# Mutational study of a minibinder against a DUF2277 domain-containing protein

The target is a DUF2277 domain-containing protein, of which this sequence may be a single domain. Its binding site is a largely hydrophobic helical surface, bordered by charged side chains and an N-terminal loop.

Target sequence: MCRNITVLRGLEPAASSEEIYAAALQYVRKVTGVGSLSATTREPIERAAAEVARITEALLEEMPARRVPPPTVPPLRRPEVRARLGLD

The starting design is a 64-residue minibinder that lays two helices against this site.

Starting sequence: MDDDDIDFLTKFFRRLQKFFQDFIDDITTTTTDDDDDSDDIDRALRAALSALFDFFNIIFSFDS

Predicted structure:
Amino acid sequence: MCRNITVLRGLEPAASSEEIYAAALQYVRKVTGVGSLSATTREPIERAAAEVARITEALLEEMPARRVPPPTVPPLRRPEVRARLGLD
Amino acid sequence: MDDDDIDFLTKFFRRLQKFFQDFIDDITTTTTDDDDDSDDIDRALRAALSALFDFFNIIFSFDS
Repeated sequence: MCRNITVLRGLEPAASSEEIYAAALQYVRKVTGVGSLSATTREPIERAAAEVARITEALLEEMPARRVPPPTVPPLRRPEVRARLGLD
Repeated sequence: MDDDDIDFLTKFFRRLQKFFQDFIDDITTTTTDDDDDSDDIDRALRAALSALFDFFNIIFSFDS
């Protein structure tokens, strides 16, 4: 699993909904200790992740942009990671 | 990190705290049928909020 919880503020281009949700989902699974989504846990976990993602996106839009882009990029922007995960 | 940034995050943390309180209650009643006390729910909520602060510190690079 890629480390999706990484600096998103100040990215160029701005963090996408996909990148924000990936970080939020990783956070919720960490907090709950859910490593594998079951039929019972899938919906509450994904619902919580969506809420965390929504709040994070709103914060990113309303906070001042950084003057200098972060030194790292999210894993989902790297072509090698996207190819490995079969995303493009 | 500005005082305005802190005030803004505090408002969002309070909204999210309520959501997580409801979420933890829902998960606890769904995943277990034992008559556990509120200490387990309270512990889960505190852990979620602590991890949420760590999460936002990383996402927004507050510790720079």

All structures and outcomes here are computed rather than measured, so they may be mistaken. Each trial mutates the reference, meaning the best design so far, and its mutations are carried forward only if the variant ranks higher.

## Trial 1: F8I and I24L

Binder Phe8 lies against target Leu59, Glu62 and Met63, whereas binder Ile24 has no lasting contact. With F8I and I24L, the design ranks higher and becomes the reference. Ile8 keeps Glu62 and Met63, and binder Leu16 now reaches target Val52. The smaller side chain may let the first helix settle differently, although neither mutation is tested alone.

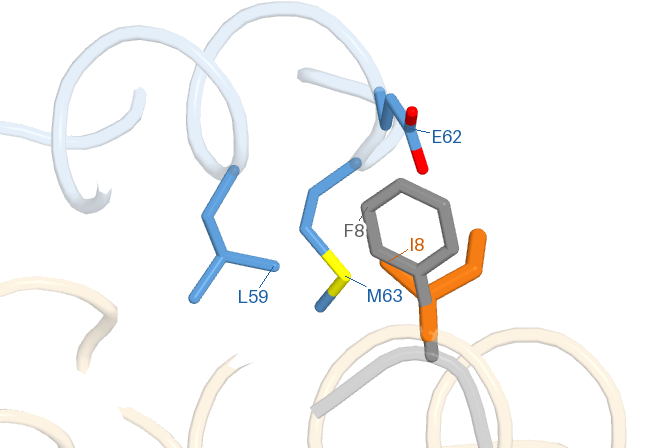
F8I beside target Leu59, Glu62 and Met63, with the old side chain gray, the new one orange and target residues blue. Here and below, any dashes link polar atoms that lie close in one sampled model; the text counts only contacts that most of the models share.

## Trial 2: D5R and F23M

D5R replaces an aspartate touching target Met63 and Pro64, and F23M a ring resting on target Thr32, Pro44 and Ala48. The variant underperforms in silico and cannot be placed reliably on the target. Flexible methionine may fill that patch less well than a ring, though the charge reversal could also contribute.

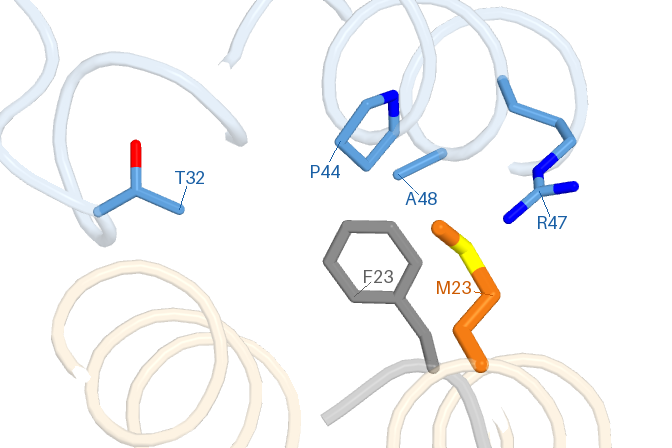
F23M with target Thr32, Pro44, Arg47 and Ala48.

## Trial 3: D5L, I8N, L16V and S61W

Binder Asp5 and Ile8 share target Met63, Leu16 meets target Val52 and Ile55, and Ser61 meets target Val7. Together, D5L, I8N, L16V and S61W rank far lower, and the binding mode becomes uncertain. Weakened hydrophobic packing along the first helix is one possible cause, and the bulk of tryptophan another.

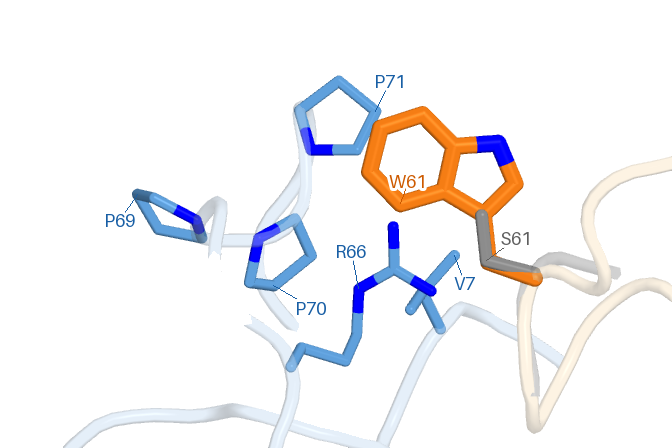
S61W near target Val7, Arg66 and Pro69 to Pro71.

## Trial 4: D5L and F55R

D5L, beside target Met63 and Pro64, is paired with F55R, which removes a ring nestled among target Ile5, Ala23, Ala24, Tyr27 and Val52. The pair is predicted to be strongly deleterious. No dependable complex emerges, probably because burying a charge in this nonpolar pocket is costly.

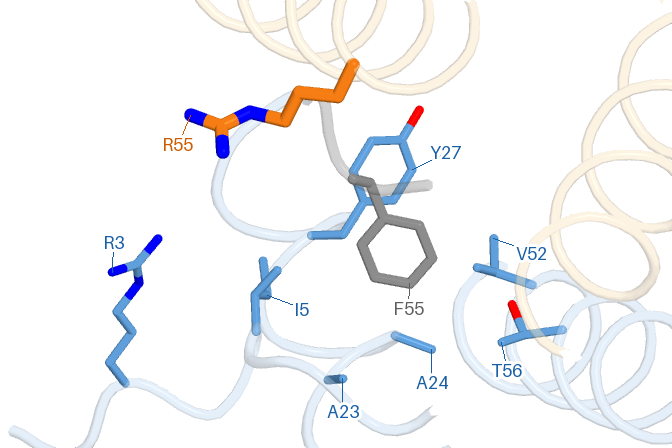
F55R overlaid on the reference pose, among target Ile5, Ala23, Ala24, Tyr27 and Val52.

## Trial 5: I8A and F60T

I8A shortens the side chain facing target Glu62 and Met63, while F60T removes a ring touching target Arg9, Leu59, Leu60 and Met63. This design ranks lower, with its placement unresolved. Trimming two neighbors of Met63 at once may sacrifice too much packing.

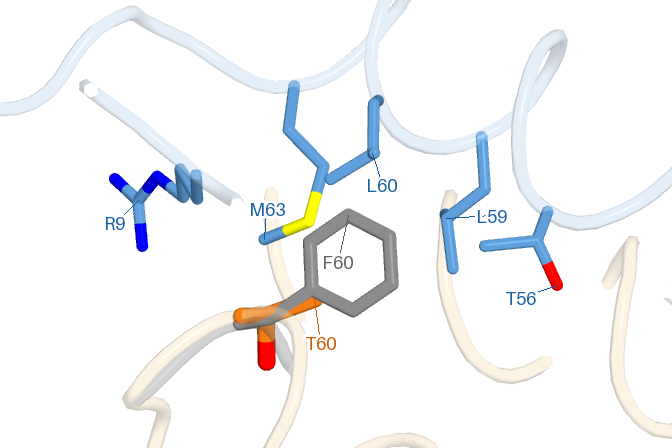
F60T with target Arg9, Leu59, Leu60 and Met63.

## Trial 6: I58A and I59F

Binder Ile58 contacts target Ile5 and Thr6, and binder Ile59 rests on target Leu8 while forming backbone hydrogen bonds with Leu8 and Arg9. Introducing I58A and I59F sends the design far down the ranking and leaves no trustworthy pose. Lost packing at one position and added bulk at the next may disturb the backbone pairing.

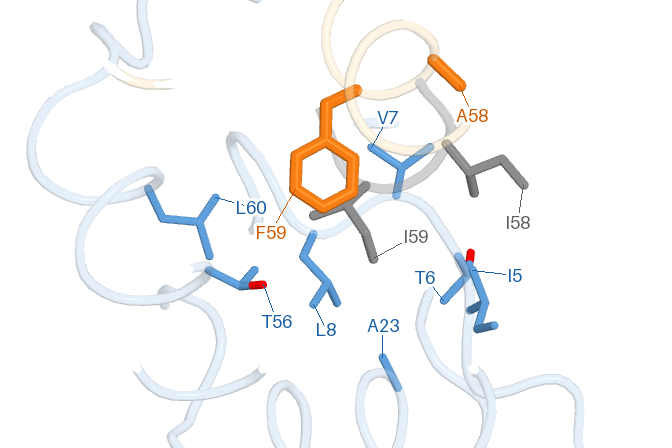
I58A and I59F overlaid on the reference pose, beside target Ile5 to Leu8.

## Trial 7: I8L and F19Q

I8L alters the branching next to target Glu62 and Met63, and F19Q replaces a ring lying on target Ala48 and Glu51. The variant underperforms badly in silico, with no well-defined interface. Polar glutamine plausibly covers this helix poorly, but an effect of leucine's shape cannot be excluded.

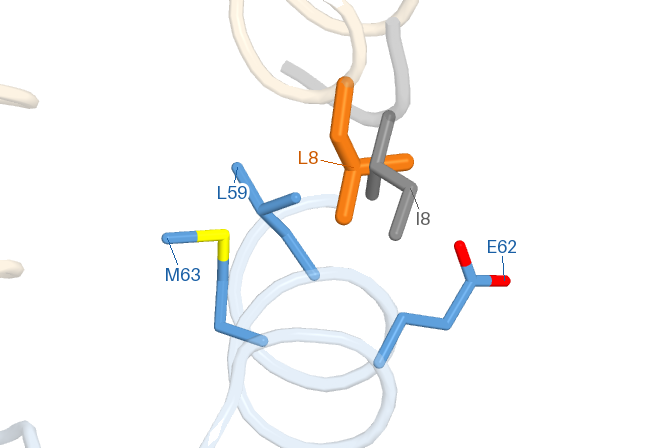
I8L beside target Leu59, Glu62 and Met63.

## Trial 8: I8N, F19Y, F20L and F60Y

Binder Ile8 and Phe60 both adjoin target Met63, Phe19 covers target Ala48 and Glu51, and Phe20 touches target Tyr27 and Val52. Combining I8N, F19Y, F20L and F60Y is predicted to be highly deleterious. The new contacts cannot be assigned, but an amide and two hydroxyls may be hard to accommodate on a hydrophobic face.

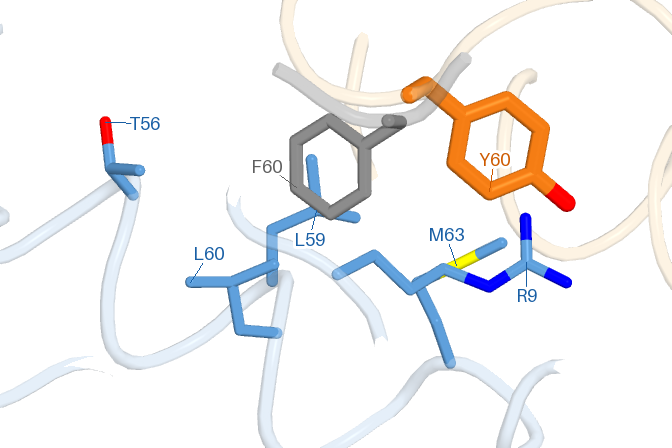
F60Y with target Arg9, Thr56, Leu59, Leu60 and Met63.

## Trial 9: D5L, K11R, F19L and A48I

Binder Asp5 touches target Met63 and Pro64, Lys11 grazes target Glu62, and Phe19 covers target Ala48 and Glu51. The backbone of binder Ala48 hydrogen-bonds to target Tyr27. With D5L, K11R, F19L and A48I, the design ranks lower. Arg11 gains a salt bridge to Glu62 and Ile48 reaches target Val31, yet Leu5 loses Pro64, and binder Leu19 and Phe23 both lose target Ala48. The lost packing seems to outweigh the gains.

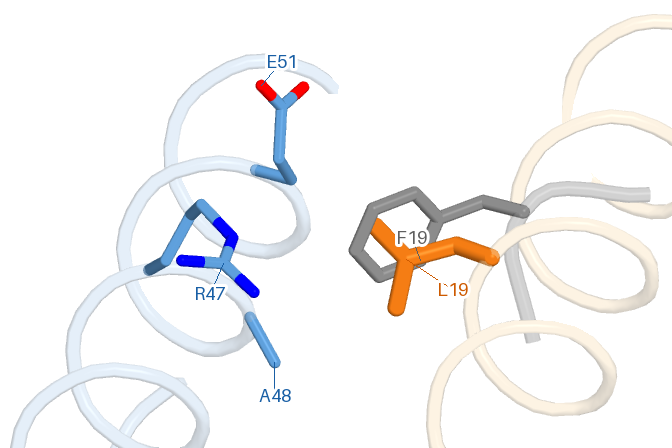
F19L beside target Arg47, Ala48 and Glu51.

## Trial 10: L16Y, F23I, L52M and F56Q

L16Y changes a contact with target Val52 and Ile55, and F23I one with target Thr32, Pro44 and Ala48. L52M and F56Q affect residues facing target Tyr27 and Leu59, respectively. The result ranks far lower and lacks a credible bound arrangement. Removing two interface rings while enlarging position 16 may spoil the fit.

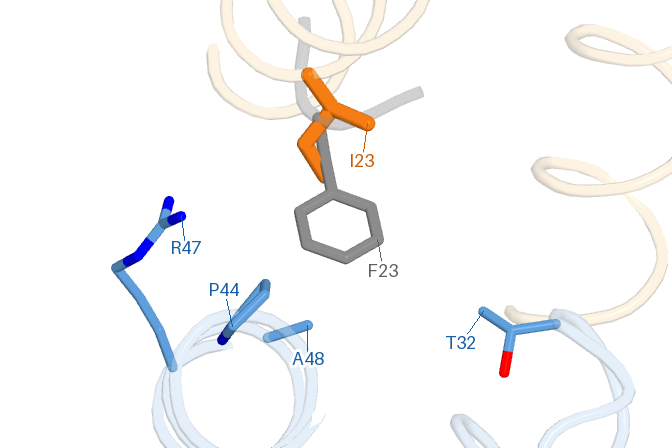
F23I overlaid on the reference pose, with target Thr32, Pro44 and Ala48.

## Trial 11: A48R and A51G

Binder Ala48 and Ala51 meet target Tyr27 through a backbone hydrogen bond and packing, respectively. A48R with A51G underperforms severely in silico, and the pose is indeterminate. Arginine may crowd this close approach, while glycine removes a methyl group and tends to destabilize helices.

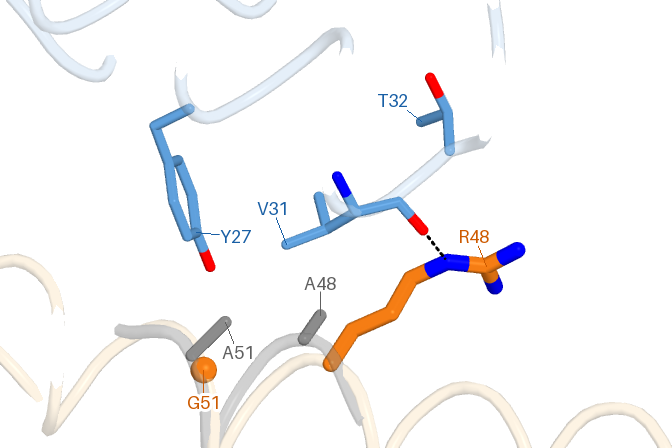
A48R and A51G near target Tyr27, Val31 and Thr32.

## Trial 12: I27F, L52G, I59V and F60T

Binder Ile27 touches target Pro44, Leu52 touches target Tyr27, and Ile59 pairs with target Leu8 and Arg9. Binder Phe60 lies among target Arg9, Leu59, Leu60 and Met63. The set I27F, L52G, I59V and F60T is predicted to be beneficial and is retained.

Phe27 adds target Ile45, Gly52 only brushes Tyr27, and Val59 preserves the pairing. Thr60 keeps Leu59 and Met63 and gains a backbone hydrogen bond with Arg9. Smaller residues may let the second helix seat more closely. Because F60T ranks lower alongside I8A, its partners appear to matter.

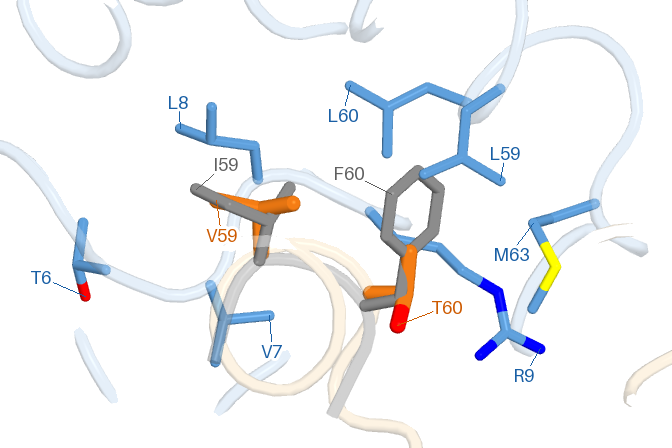
I59V and F60T with target Thr6 to Arg9, Leu59, Leu60 and Met63.

## Trial 13: F19K, F23I, A51I and I58L

Binder Phe19 and Phe23 surround target Ala48, Ala51 meets target Tyr27, and Ile58 meets target Ile5 and Thr6. The variant carrying F19K, F23I, A51I and I58L ranks lower. Lys19 forms a salt bridge with target Glu51 and Ile51 adds target Val31, but Ile23 loses target Thr32 and Pro44, and Leu58 loses Thr6. Again, a new charge pair apparently fails to offset lost aromatic packing.

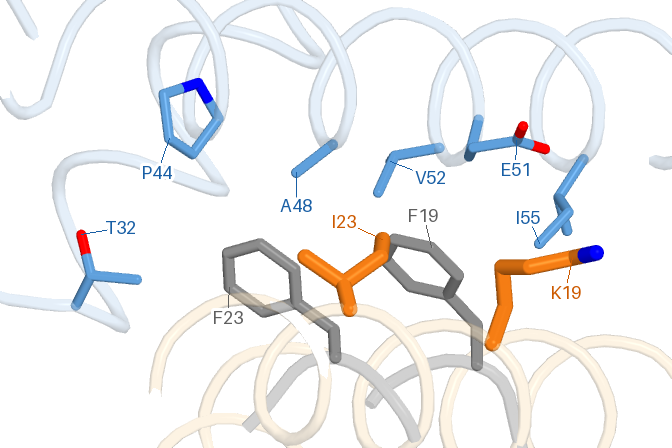
F19K and F23I with target Thr32, Pro44, Ala48, Glu51 and Ile55.

## Trial 14: F12I and A48Y

F12I removes a ring spanning target Ile55, Ala58, Leu59 and Glu62, and A48Y enlarges the alanine beside target Tyr27 and Val31. A large fall in rank follows, without a reliable model of the complex. Isoleucine may leave a gap, tyrosine may clash, or both.

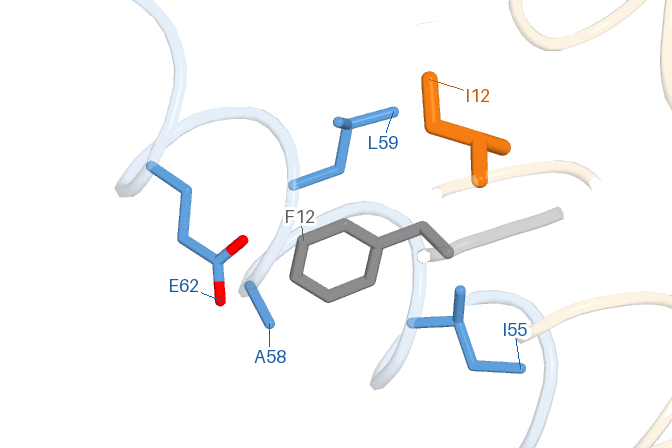
F12I against target Ile55, Ala58, Leu59 and Glu62.

## Trial 15: K11R and F20L

Binder Lys11 now forms a salt bridge with target Glu62, and Phe20 contacts target Tyr27, Val31 and Val52. K11R with F20L outperforms the reference in silico and replaces it. Arg11 maintains the bridge, Leu20 keeps only Tyr27, and binder Phe23 trades target Pro44 for Val28. These contacts do not clearly explain the gain, and both mutations also occur in lower-ranking combinations.

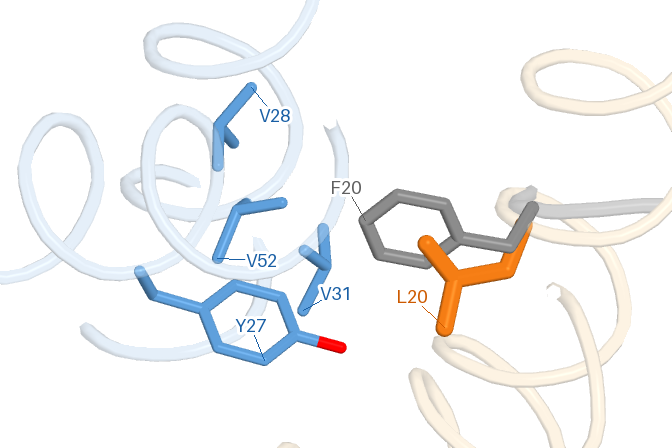
F20L with target Tyr27, Val28, Val31 and Val52.

## Trial 16: R15V and F55M

Binder Arg15 leans on target Ile55, while binder Phe55 fills the pocket of target Ile5, Ala23, Ala24, Tyr27, Val52 and Thr56. R15V with F55M is predicted to be neutral, so the reference stands. Val15 keeps its contact, but Met55 retains only Ile5 and Tyr27. The contrast with arginine suggests that this pocket needs hydrophobicity more than a ring.

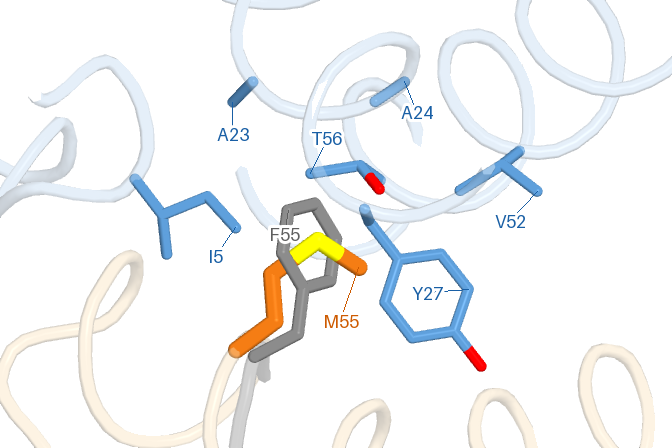
F55M among target Ile5, Ala23, Ala24, Tyr27, Val52 and Thr56.

## Trial 17: D5I, D25K, T30L and S50R

Binder Asp5 touches target Met63 and Pro64, whereas binder Asp25, Thr30 and Ser50 make no persistent contact. D5I, D25K, T30L and S50R together rank higher and are kept. Binder Ile5 holds the same partners, Leu30 reaches target Thr40 and Pro44, and binder Phe27 adds target Thr41. Nonpolar packing at both ends of the first helix is a likely contributor, though the binder's reduced negative charge may also help.

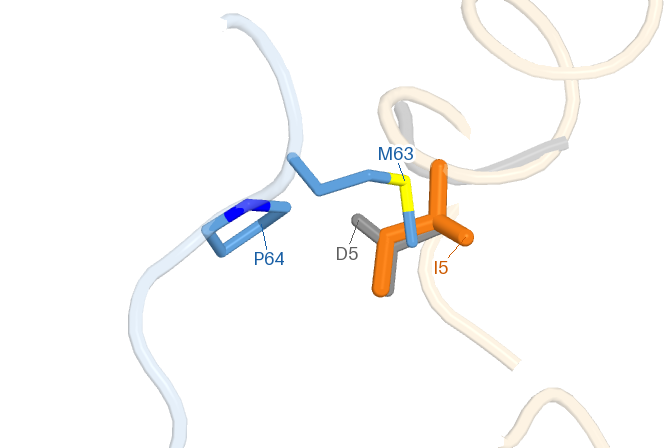
D5I beside target Met63 and Pro64.

## Trial 18: D33G and D63H

D33G and D63H replace two binder loop aspartates that do not steadily engage the target. The variant outperforms the reference in silico and is adopted. Neither new residue forms a lasting contact, so the interface offers no direct explanation.

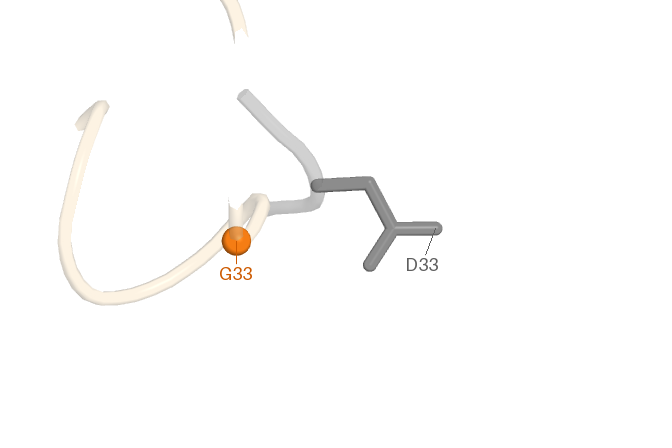
D33G, with no target residue close enough to be drawn.

## The final design and what the target favors

The best design comes from trial 18 and ranks far higher than the start, with a confidently predicted interface. It carries D5I, F8I, K11R, F20L, I24L, D25K, I27F, T30L, D33G, S50R, L52G, I59V, F60T and D63H.

Final sequence: MDDDIIDILTRFFRRLQKFLQDFLKDFTTLTTGDDDDSDDIDRALRAALRAGFDFFNIVTSFHS

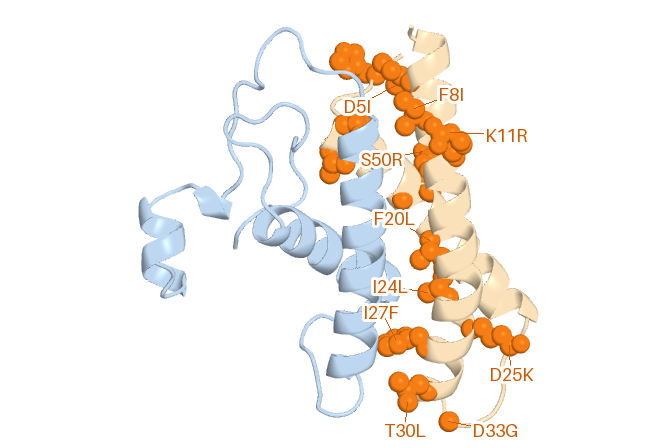
The final complex, with the target pale blue, the binder pale orange and side chains that differ from the start as orange spheres.

The predictions favor a long hydrophobic face on the binder's first helix. Phenylalanines at 12, 19, 23 and 27 cover the target's helices, supported by aliphatic residues at 5, 8, 9, 20 and 30 and by a positive charge at 11 opposite target Glu62.

On the second helix, they favor alanines at 48 and 51 against target Tyr27, a large nonpolar residue in the pocket at 55, and phenylalanine at 56 against target Leu59. Compact, branched residues at 58 to 60 suit the target's N-terminal loop, where binder Val59 pairs backbone to backbone, while neighboring Ser61 hydrogen-bonds to target Arg66.

The predictions disfavor a charge at binder position 55, added bulk at 48 or 59, and loss of the rings at 12, 19 or 23, even in exchange for a salt bridge. Since every trial combines mutations, these preferences for individual positions remain inferences.